Q: How does a small protein grip a surface that combines strand backbone needing hydrogen bonds, greasy loop side chains needing cover, and charges of both signs? That is the problem at this site on a MaoC-like dehydratase from Helicobacter.

The target sequence is: MCESGQITGGAVGLRHAYKFKDLRVGMCGGFSVVVTSEMLEKFNALSGDNSYLHANIDYMQAKGFKGVLFHGAALGMFYSRLVGKHLPGEYAMSLSYDLRFKKPVYVGDRLQVSGRIVHLNEAFQVASLKARIENINDEPFLVSTADILAKVLE

The starting 74-residue minibinder is: NDDDKMVPSTVTYEVRDPDTGRAVEETIFFVMPRAAVRRMMKRLQEEIKEATDPAEKAAFESMYEQIREQYEAQ

Folding the sequences together gives this model.
């Protein structure tokens, strides 16, 4: 899997805008993000998914969890950012995400989101990406994977 | 060097953690052809030239310098 160094985010950022002809199999992109209580709260409100898993700390602690979980579906927001801002970038339109969830995510977790182009379909201008999200608080471990198809409009 | 050679780059910058209010370092990383990295550096030079906010300008300058050092070392 693609690896890179240390992590920082912000409002000012690099713009990645690749035309299909400039893509190559083996290209990688990614970023880190810290899951915040604000993100959890906003996703609860936006989605309406304030079920016990995501909103009832007493219930979750009784089940042996540290607290409520960040939504698996909310990780889709990070995969959306990966595709639209990093790889293939600004000219990309997501066609599909096949998401798998491996381990729970909590507020405070530092995540590394990455993807690699594994196939390019020239006839349709579609890039196939294998993507993953890892928890990097300490020794990295996998929390999610995604197989992504993205059309490149340029 | 070969313009098609895939080279890694890492850019770090600070964001404010809304829960704690502290500055936290975050990283963008990418692996792409050397020619693509050069195009990105040229774009950053334009951003620096056009920036009117000193903090924004300093942020672009930091990103540019981080990429340039890695590009020249490779």
């Amino acid at each position: 899997m693609c690896e890179s160094g240390q992590i920082t985010g912000g409002a000012v950022g690099l713009r990645h805008a690749y035309k299909f002809k400039d893509l190559r199999v083996g290209m990688c992109g990614g970023f880190s993000v810290v899951v915040t209580s604000e993100m959890l709260e906003k996703f609860n409100a936006l989605s309406g998914d304030n079920s016990y898993l995501h909103a009832n700390i007493d219930y979750m602690q009784a089940k042996g969890f540290k607290g409520v979980l960040f939504h698996g579906a909310a990780l889709g927001m990070f995969y959306s950012r990966l595709v639209g801002k990093h790889l293939p970038g600004e000219y990309a339109m997501s066609l599909s995400y096949d998401l798998r969830f491996k381990k729970p995510v909590y507020v405070g977790d530092r995540l590394q989101v990455s993807g690699r182009i594994v196939h390019l379909n020239e006839a349709f201008q579609v890039a196939s990406l294998k993507a993953r999200i890892e928890n990097i608080n300490d020794e990295p471990f996998l929390v999610s994977t995604a197989d992504i198809l993205a059309k490149v409009l340029e | 060097n070969d313009d098609d050679k895939m080279v890694p780059s890492t850019v770090t910058y600070e964001v404010r953690d809304p829960d704690t209010g502290r500055a936290v370092e975050e990283t963008i990383f990418f692996v792409m052809p050397r020619a693509a990295v050069r195009r990105m550096m040229k774009r950053l030079q334009e951003e620096i030239k056009e920036a009117t906010d000193p903090a924004e300008k300093a942020a672009f300058e930091s990103m540019y310098e981080q990429i340039r050092e890695q590009y020249e070392a490779q």

A: Substitutions in the binder let us explore it. Each round is compared with the baseline, the best design so far, and residues are the binder's unless assigned to the target. All structures and outcomes here are computed predictions, untested by experiment.

Q: What is the verdict on Glu26Gln/Met63Asp?

A: Severely detrimental, by prediction. In the baseline, Glu26 rests against target Ile7 and Thr8, while helical Met63 covers the target's Val12–Leu14 loop. The variant has no reliable placement, so contacts cannot say which substitution is responsible.

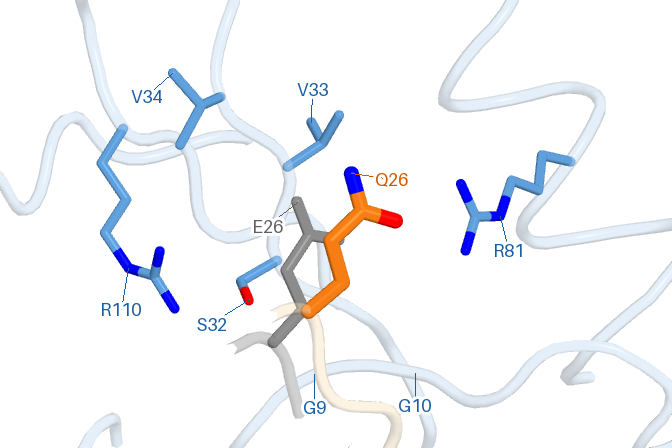
Glu26Gln near target Ser32, Arg81 and Arg110, with the old side chain gray, the new one orange and target residues blue. Throughout, dashed lines are the polar contacts of just the one model drawn; only those that persist from model to model count as bonds in the text.

Q: Should I worry that Glu14Val/Glu25Met might wreck binding?

A: No, predicted binding hardly changes, and the baseline stays. Strand position 14 has no lasting contact either way. Position 25 loses its backbone hydrogen bond to target Arg110, but the binder shifts and Glu26 pairs with target Arg81, perhaps compensating.

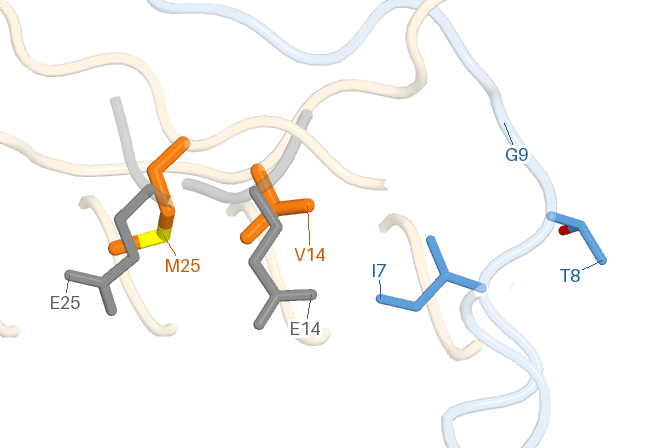
Glu14Val/Glu25Met with target Ile7, Thr8 and Gly9.

Q: Does Asp4Glu/Glu47Asp outperform the baseline at binding?

A: Yes, it is predicted to, and both substitutions carry forward. Loop residue Asp4 only grazes target Arg24, whereas Glu4, one methylene longer, forms a salt bridge. Position 47 has no stable contact before or after, so extra reach is a plausible explanation, though not an isolated one.

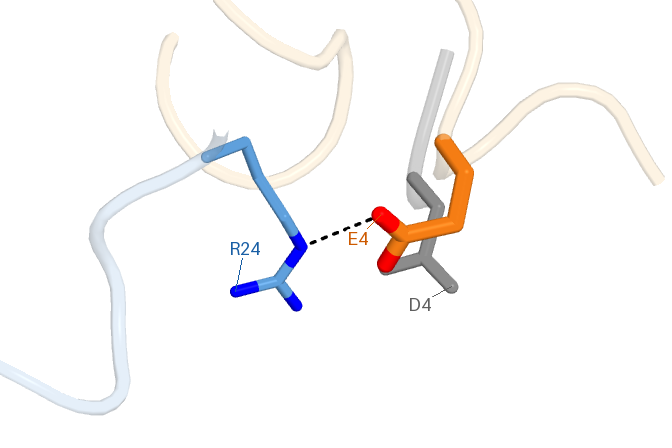
Asp4Glu with target Arg24.

Q: Does Ala55Thr/Ala59Leu hold the target more tightly?

A: Seemingly not; the modelled grip stays similar, and neither is kept. In the second helix, position 55 lets go of target Gly5 while the larger Leu59 reaches target Val12, possibly an even trade.

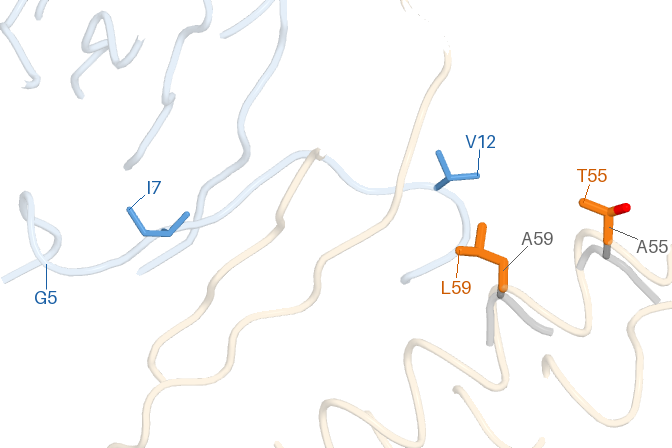
Ala55Thr/Ala59Leu with target Gly5, Ile7 and Val12.

Q: Your verdict on Asp19Phe/Met40Ile?

A: Neutral in the predictions, so the baseline stands. The binder shifts, and loop position 19 exchanges hydrogen bonds with target Ser37 for packing and a backbone hydrogen bond with target Lys42. Ile40 only skims target Leu14 and His16, which Met40 covers.

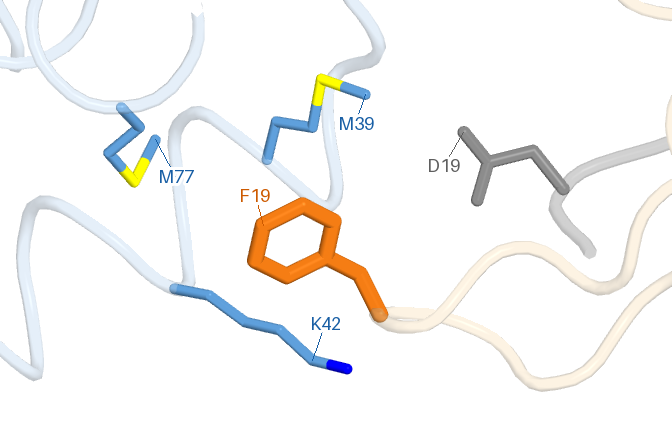
Asp19Phe with target Met39, Lys42 and Met77, the old binder overlaid on the new pose.

Q: I'm worried Pro18Lys/Met32Ala might harm binding. Should I be?

A: No, predicted binding improves, and this becomes the baseline. Lys18 has no lasting contact, and strand residue Ala32 gives up most of methionine's contact with target Tyr18 and Met27. Yet the binder resettles, with Arg39 bridging to target Asp22 and Met40 meeting target Tyr18. Removing bulk may let the first helix approach.

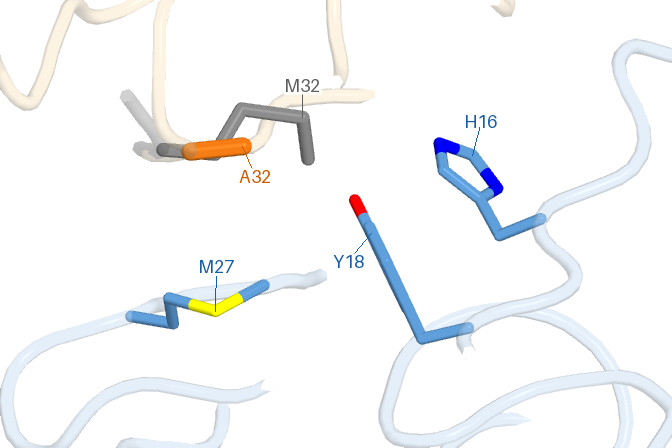
Met32Ala with target His16, Tyr18 and Met27.

Q: Does Phe30Met/Ala36Glu bind better than the baseline?

A: No, it is predicted to underperform. Strand residue Phe30 lies against target Leu14 and His16; methionine keeps only the histidine. Glu36 reaches target Tyr18 but brings its negative charge near target Asp22. Lost packing and repulsion could both contribute.

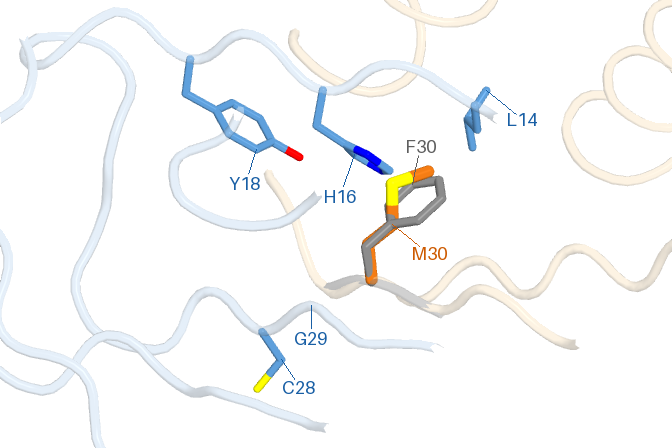
Phe30Met with target Leu14, His16 and Tyr18.

Q: Does Glu4Asp/Ile67Lys tighten the hold?

A: Seemingly not; the predicted grip loosens drastically, leaving no dependable pose. Shortening Glu4 endangers its bridge to target Arg24, while Lys67 puts charge where isoleucine brushes target Leu14. Since the starting design docks with Asp4, lysine is the likelier culprit.

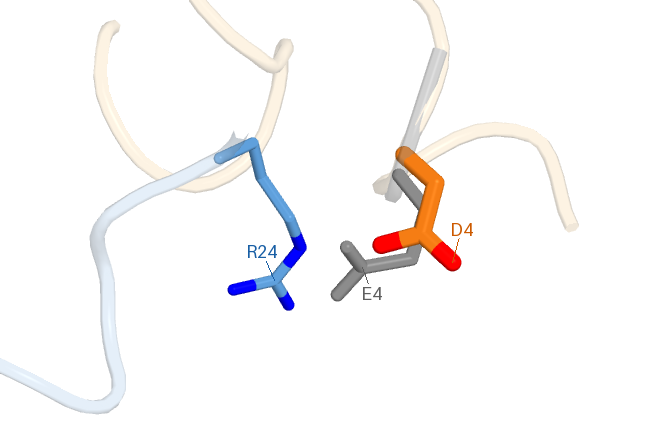
Glu4Asp with target Arg24.

Q: What is the verdict on Pro33Glu/Ala36Asp?

A: Strongly detrimental, as modelled, with no trustworthy complex. In the baseline, Pro33 sits against target Met27 and Ala36 lightly touches target Tyr18. Carboxylates are costly to strip of water, which may make them unsuitable beside these largely nonpolar groups.

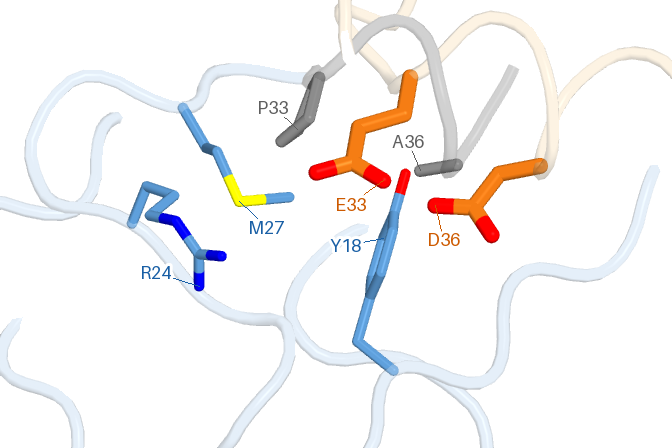
Pro33Glu/Ala36Asp with target Tyr18, Arg24 and Met27.

Q: Should I worry about Phe30Arg/Arg39Met?

A: Yes, binding is predicted to worsen. Arg30 hydrogen-bonds to target His16 in place of the ring's packing, and Met39 cannot keep the salt bridge to target Asp22. The binder also shifts, drawing Met40 off target Tyr18. Either substitution could be costly.

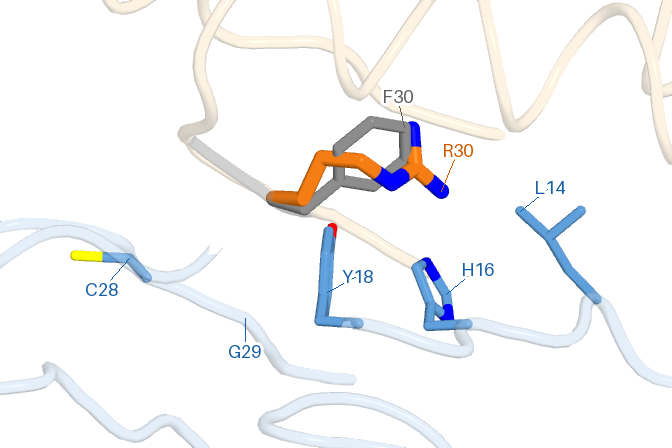
Phe30Arg with target Leu14, His16 and Tyr18.

Q: Does Ala32Val/Met63Asp outperform the baseline?

A: No, they are predicted to perform alike, so neither substitution stays. In a shifted pose, Val32 meets target Met27, and Asp63 trades contact with target Gly13 for target Ala11 and a hydrogen bond to the backbone of target Leu14. Aspartate is thus tolerable here, and the first round's loss may reflect Glu26Gln or the different background.

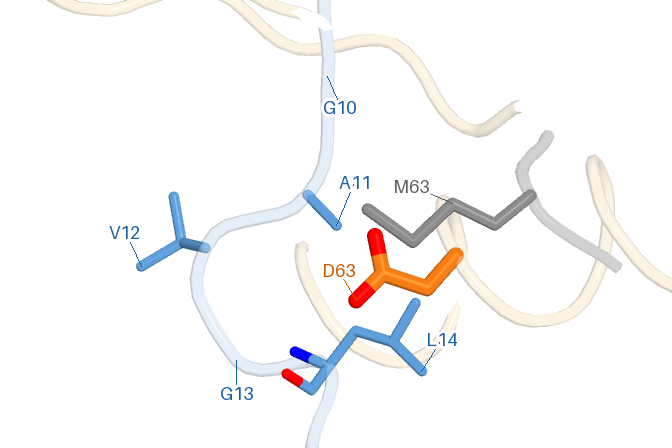
Met63Asp with target Gly10 through Leu14.

Q: Does Met40Leu/Phe60Tyr hold on more tightly?

A: Seemingly yes; predicted binding improves, and both join the baseline. Position 40 moves from target His16 and Tyr18 to target Leu14, which Val11 now also contacts. Tyr60 settles against target Val12, which phenylalanine only grazes. Together they may cover this greasy loop better.

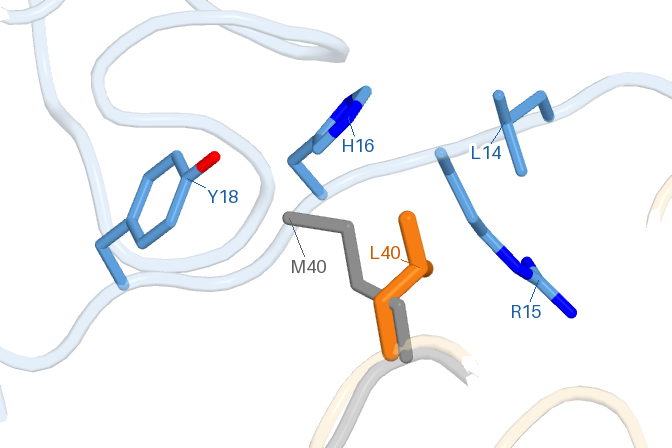
Met40Leu with target Leu14, Arg15, His16 and Tyr18.

Q: Your verdict on Asp19Glu/Phe30Glu?

A: Detrimental, by prediction. Position 19 loses the salt bridge it has by now with target Lys42. Glu30 hydrogen-bonds to target His16 and Tyr18 but abandons the ring's packing, and those polar bonds may not repay the loss.

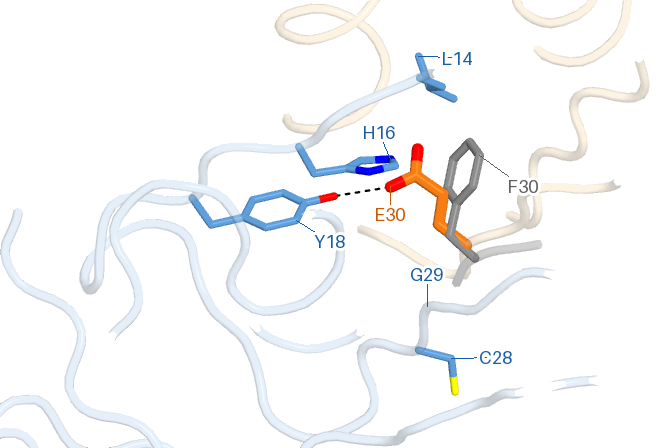
Phe30Glu with target Leu14, His16 and Tyr18.

Q: Should I fear for binding with Phe29Tyr/Ala59Val?

A: No, predicted binding is about unchanged, and the baseline remains. Tyr29 keeps the backbone hydrogen bond to target Gly30 but loses phenylalanine's packing across the target's strands, including Gln112 and Ser114. Closer contact between Val59 and target Val12 may offset that.

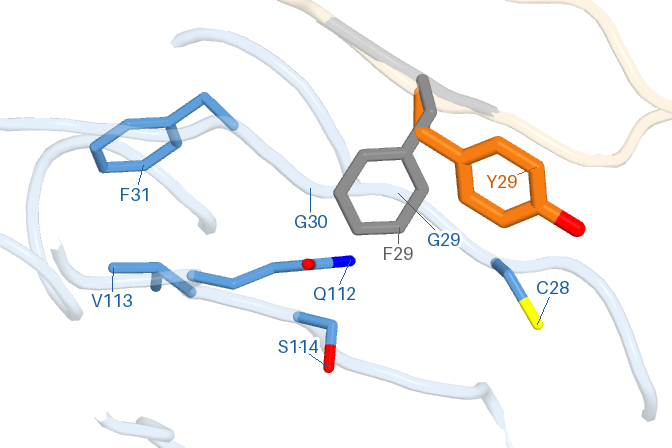
Phe29Tyr with target Gly30, Phe31, Gln112 and Ser114.

Q: Does Glu4Ala/Asp19Glu beat the baseline at binding?

A: No, it is expected to underperform. Both loop positions lose their salt bridges, to target Arg24 and Lys42 respectively, and Val11 leaves target Leu14. Alanine has no charge to offer, while Glu19 suggests that the same charge at another length need not keep its partner.

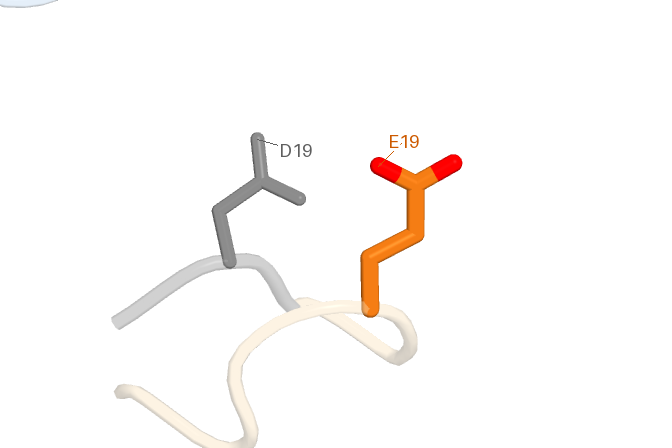
Asp19Glu, the old binder overlaid on the new pose, with no target residue near enough to draw.

Q: Does Ile28Val/Leu44Ile grip more tightly?

A: Seemingly yes; computed binding improves, and both are kept. The smaller Val28 releases target Phe31 but retains target Leu14 and His16's neighbour in the complex, target His86. Helical Ile44 touches target Leu14 as leucine does, and Arg43 gains contact with target Arg15. The fit may be subtly better, but the contacts offer no clear explanation.

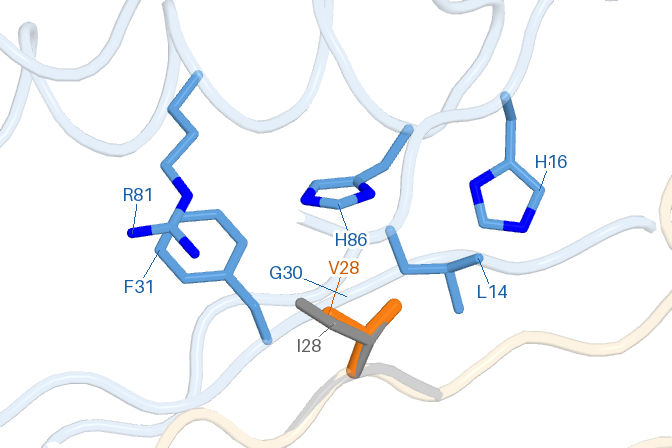
Ile28Val with target Leu14, Phe31 and His86.

Q: What is the verdict on Val28Phe/Asp47Gln?

A: Detrimental, as predicted. Phe28 adds contact with target His16 and Phe31, yet Val11 and Tyr13 lose contacts with the target's Gly13–Leu14 stretch, suggesting crowding. Neutral Gln47 also forfeits the salt bridge that Asp47 now makes with target Arg15.

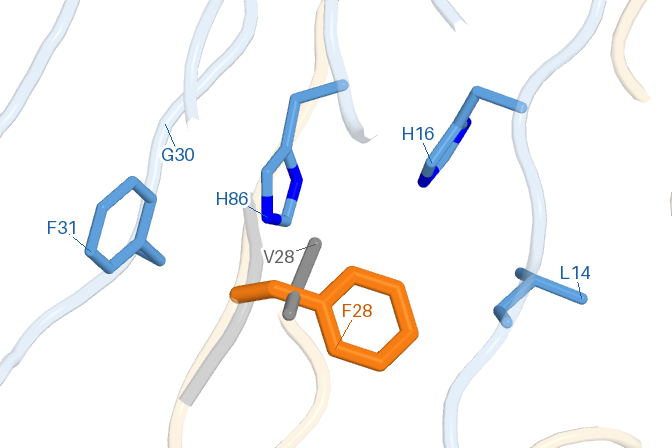
Val28Phe with target Leu14, His16, Phe31 and His86.

Q: I'm worried about Pro33Lys/Tyr60Asn. Should I be?

A: Yes, predicted binding worsens greatly, and no credible pose emerges. Pro33 and Tyr60 cover target Met27 and Val12 in the baseline. Charged lysine and small, polar asparagine probably suit those hydrophobic partners poorly, though their effects cannot be separated.

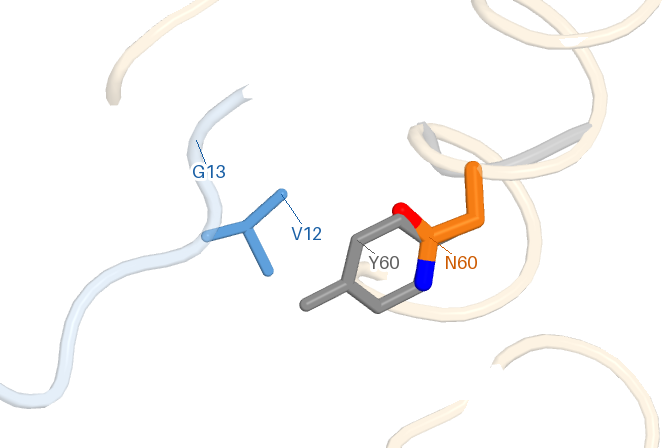
Tyr60Asn with target Val12 and Gly13, the variant overlaid on the earlier pose.

Q: Does Phe30Lys/Glu56Gln outperform the baseline?

A: No, it is predicted to fall far short. Lys30 still touches target His16 and adds a hydrogen bond to target Tyr18, while position 56 stays against target Val12. Arg39 and Met63 lose packing with target Asp22 and Gly13 respectively. These modest changes hardly explain so large a drop; partly burying lysine's charge might.

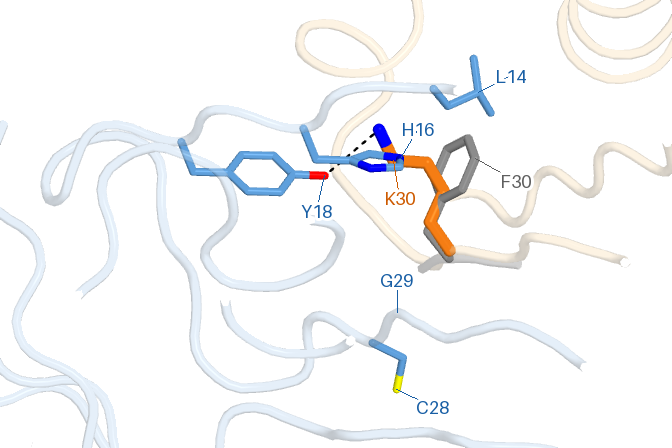
Phe30Lys with target Leu14, His16 and Tyr18.

Q: Which design comes out best overall?

A: The one carrying Asp4Glu/Pro18Lys/Ile28Val/Met32Ala/Met40Leu/Leu44Ile/Glu47Asp/Phe60Tyr. It is predicted to bind far better than the start, with a confidently modelled interface.

Its sequence is: NDDEKMVPSTVTYEVRDKDTGRAVEETVFFVAPRAAVRRLMKRIQEDIKEATDPAEKAAYESMYEQIREQYEAQ

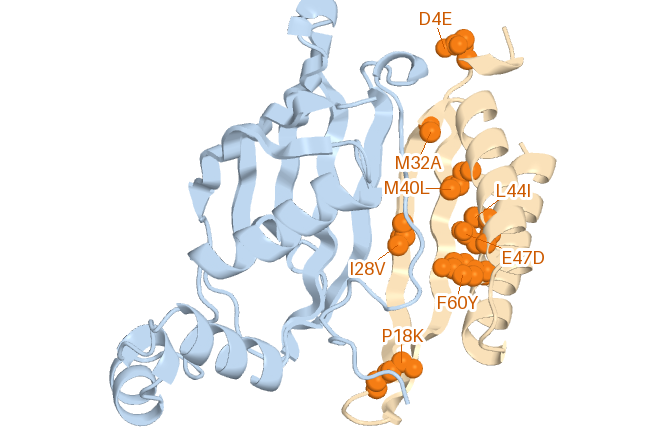
The whole final complex, target pale blue and binder pale orange, with side chains that differ from the start as orange spheres.

Q: So what does this target want from a binder?

A: The predictions favor a paired strand, with the backbones of Thr27, Phe29 and Val31 bonded to target Ser32, Gly30 and Cys28. They also favor hydrophobic cover for the target's loops: Val11, Tyr13, Val28, Leu40, Ile44, Met63 and Ile67 around target Leu14, Tyr60 on target Val12, and Pro33 on target Met27. Around this core, Glu4, Glu26, Arg39 and Asp47 pair with target Arg24, Arg81, Asp22 and Arg15 respectively.

They lean toward an aromatic ring at binder position 30, where every replacement accompanies a loss, and compact side chains at 28 and 32. They argue against charge at 30, 33 or 67, acids at 36, and removing salt bridges. Because the substitutions come in pairs, each single-position preference remains an inference.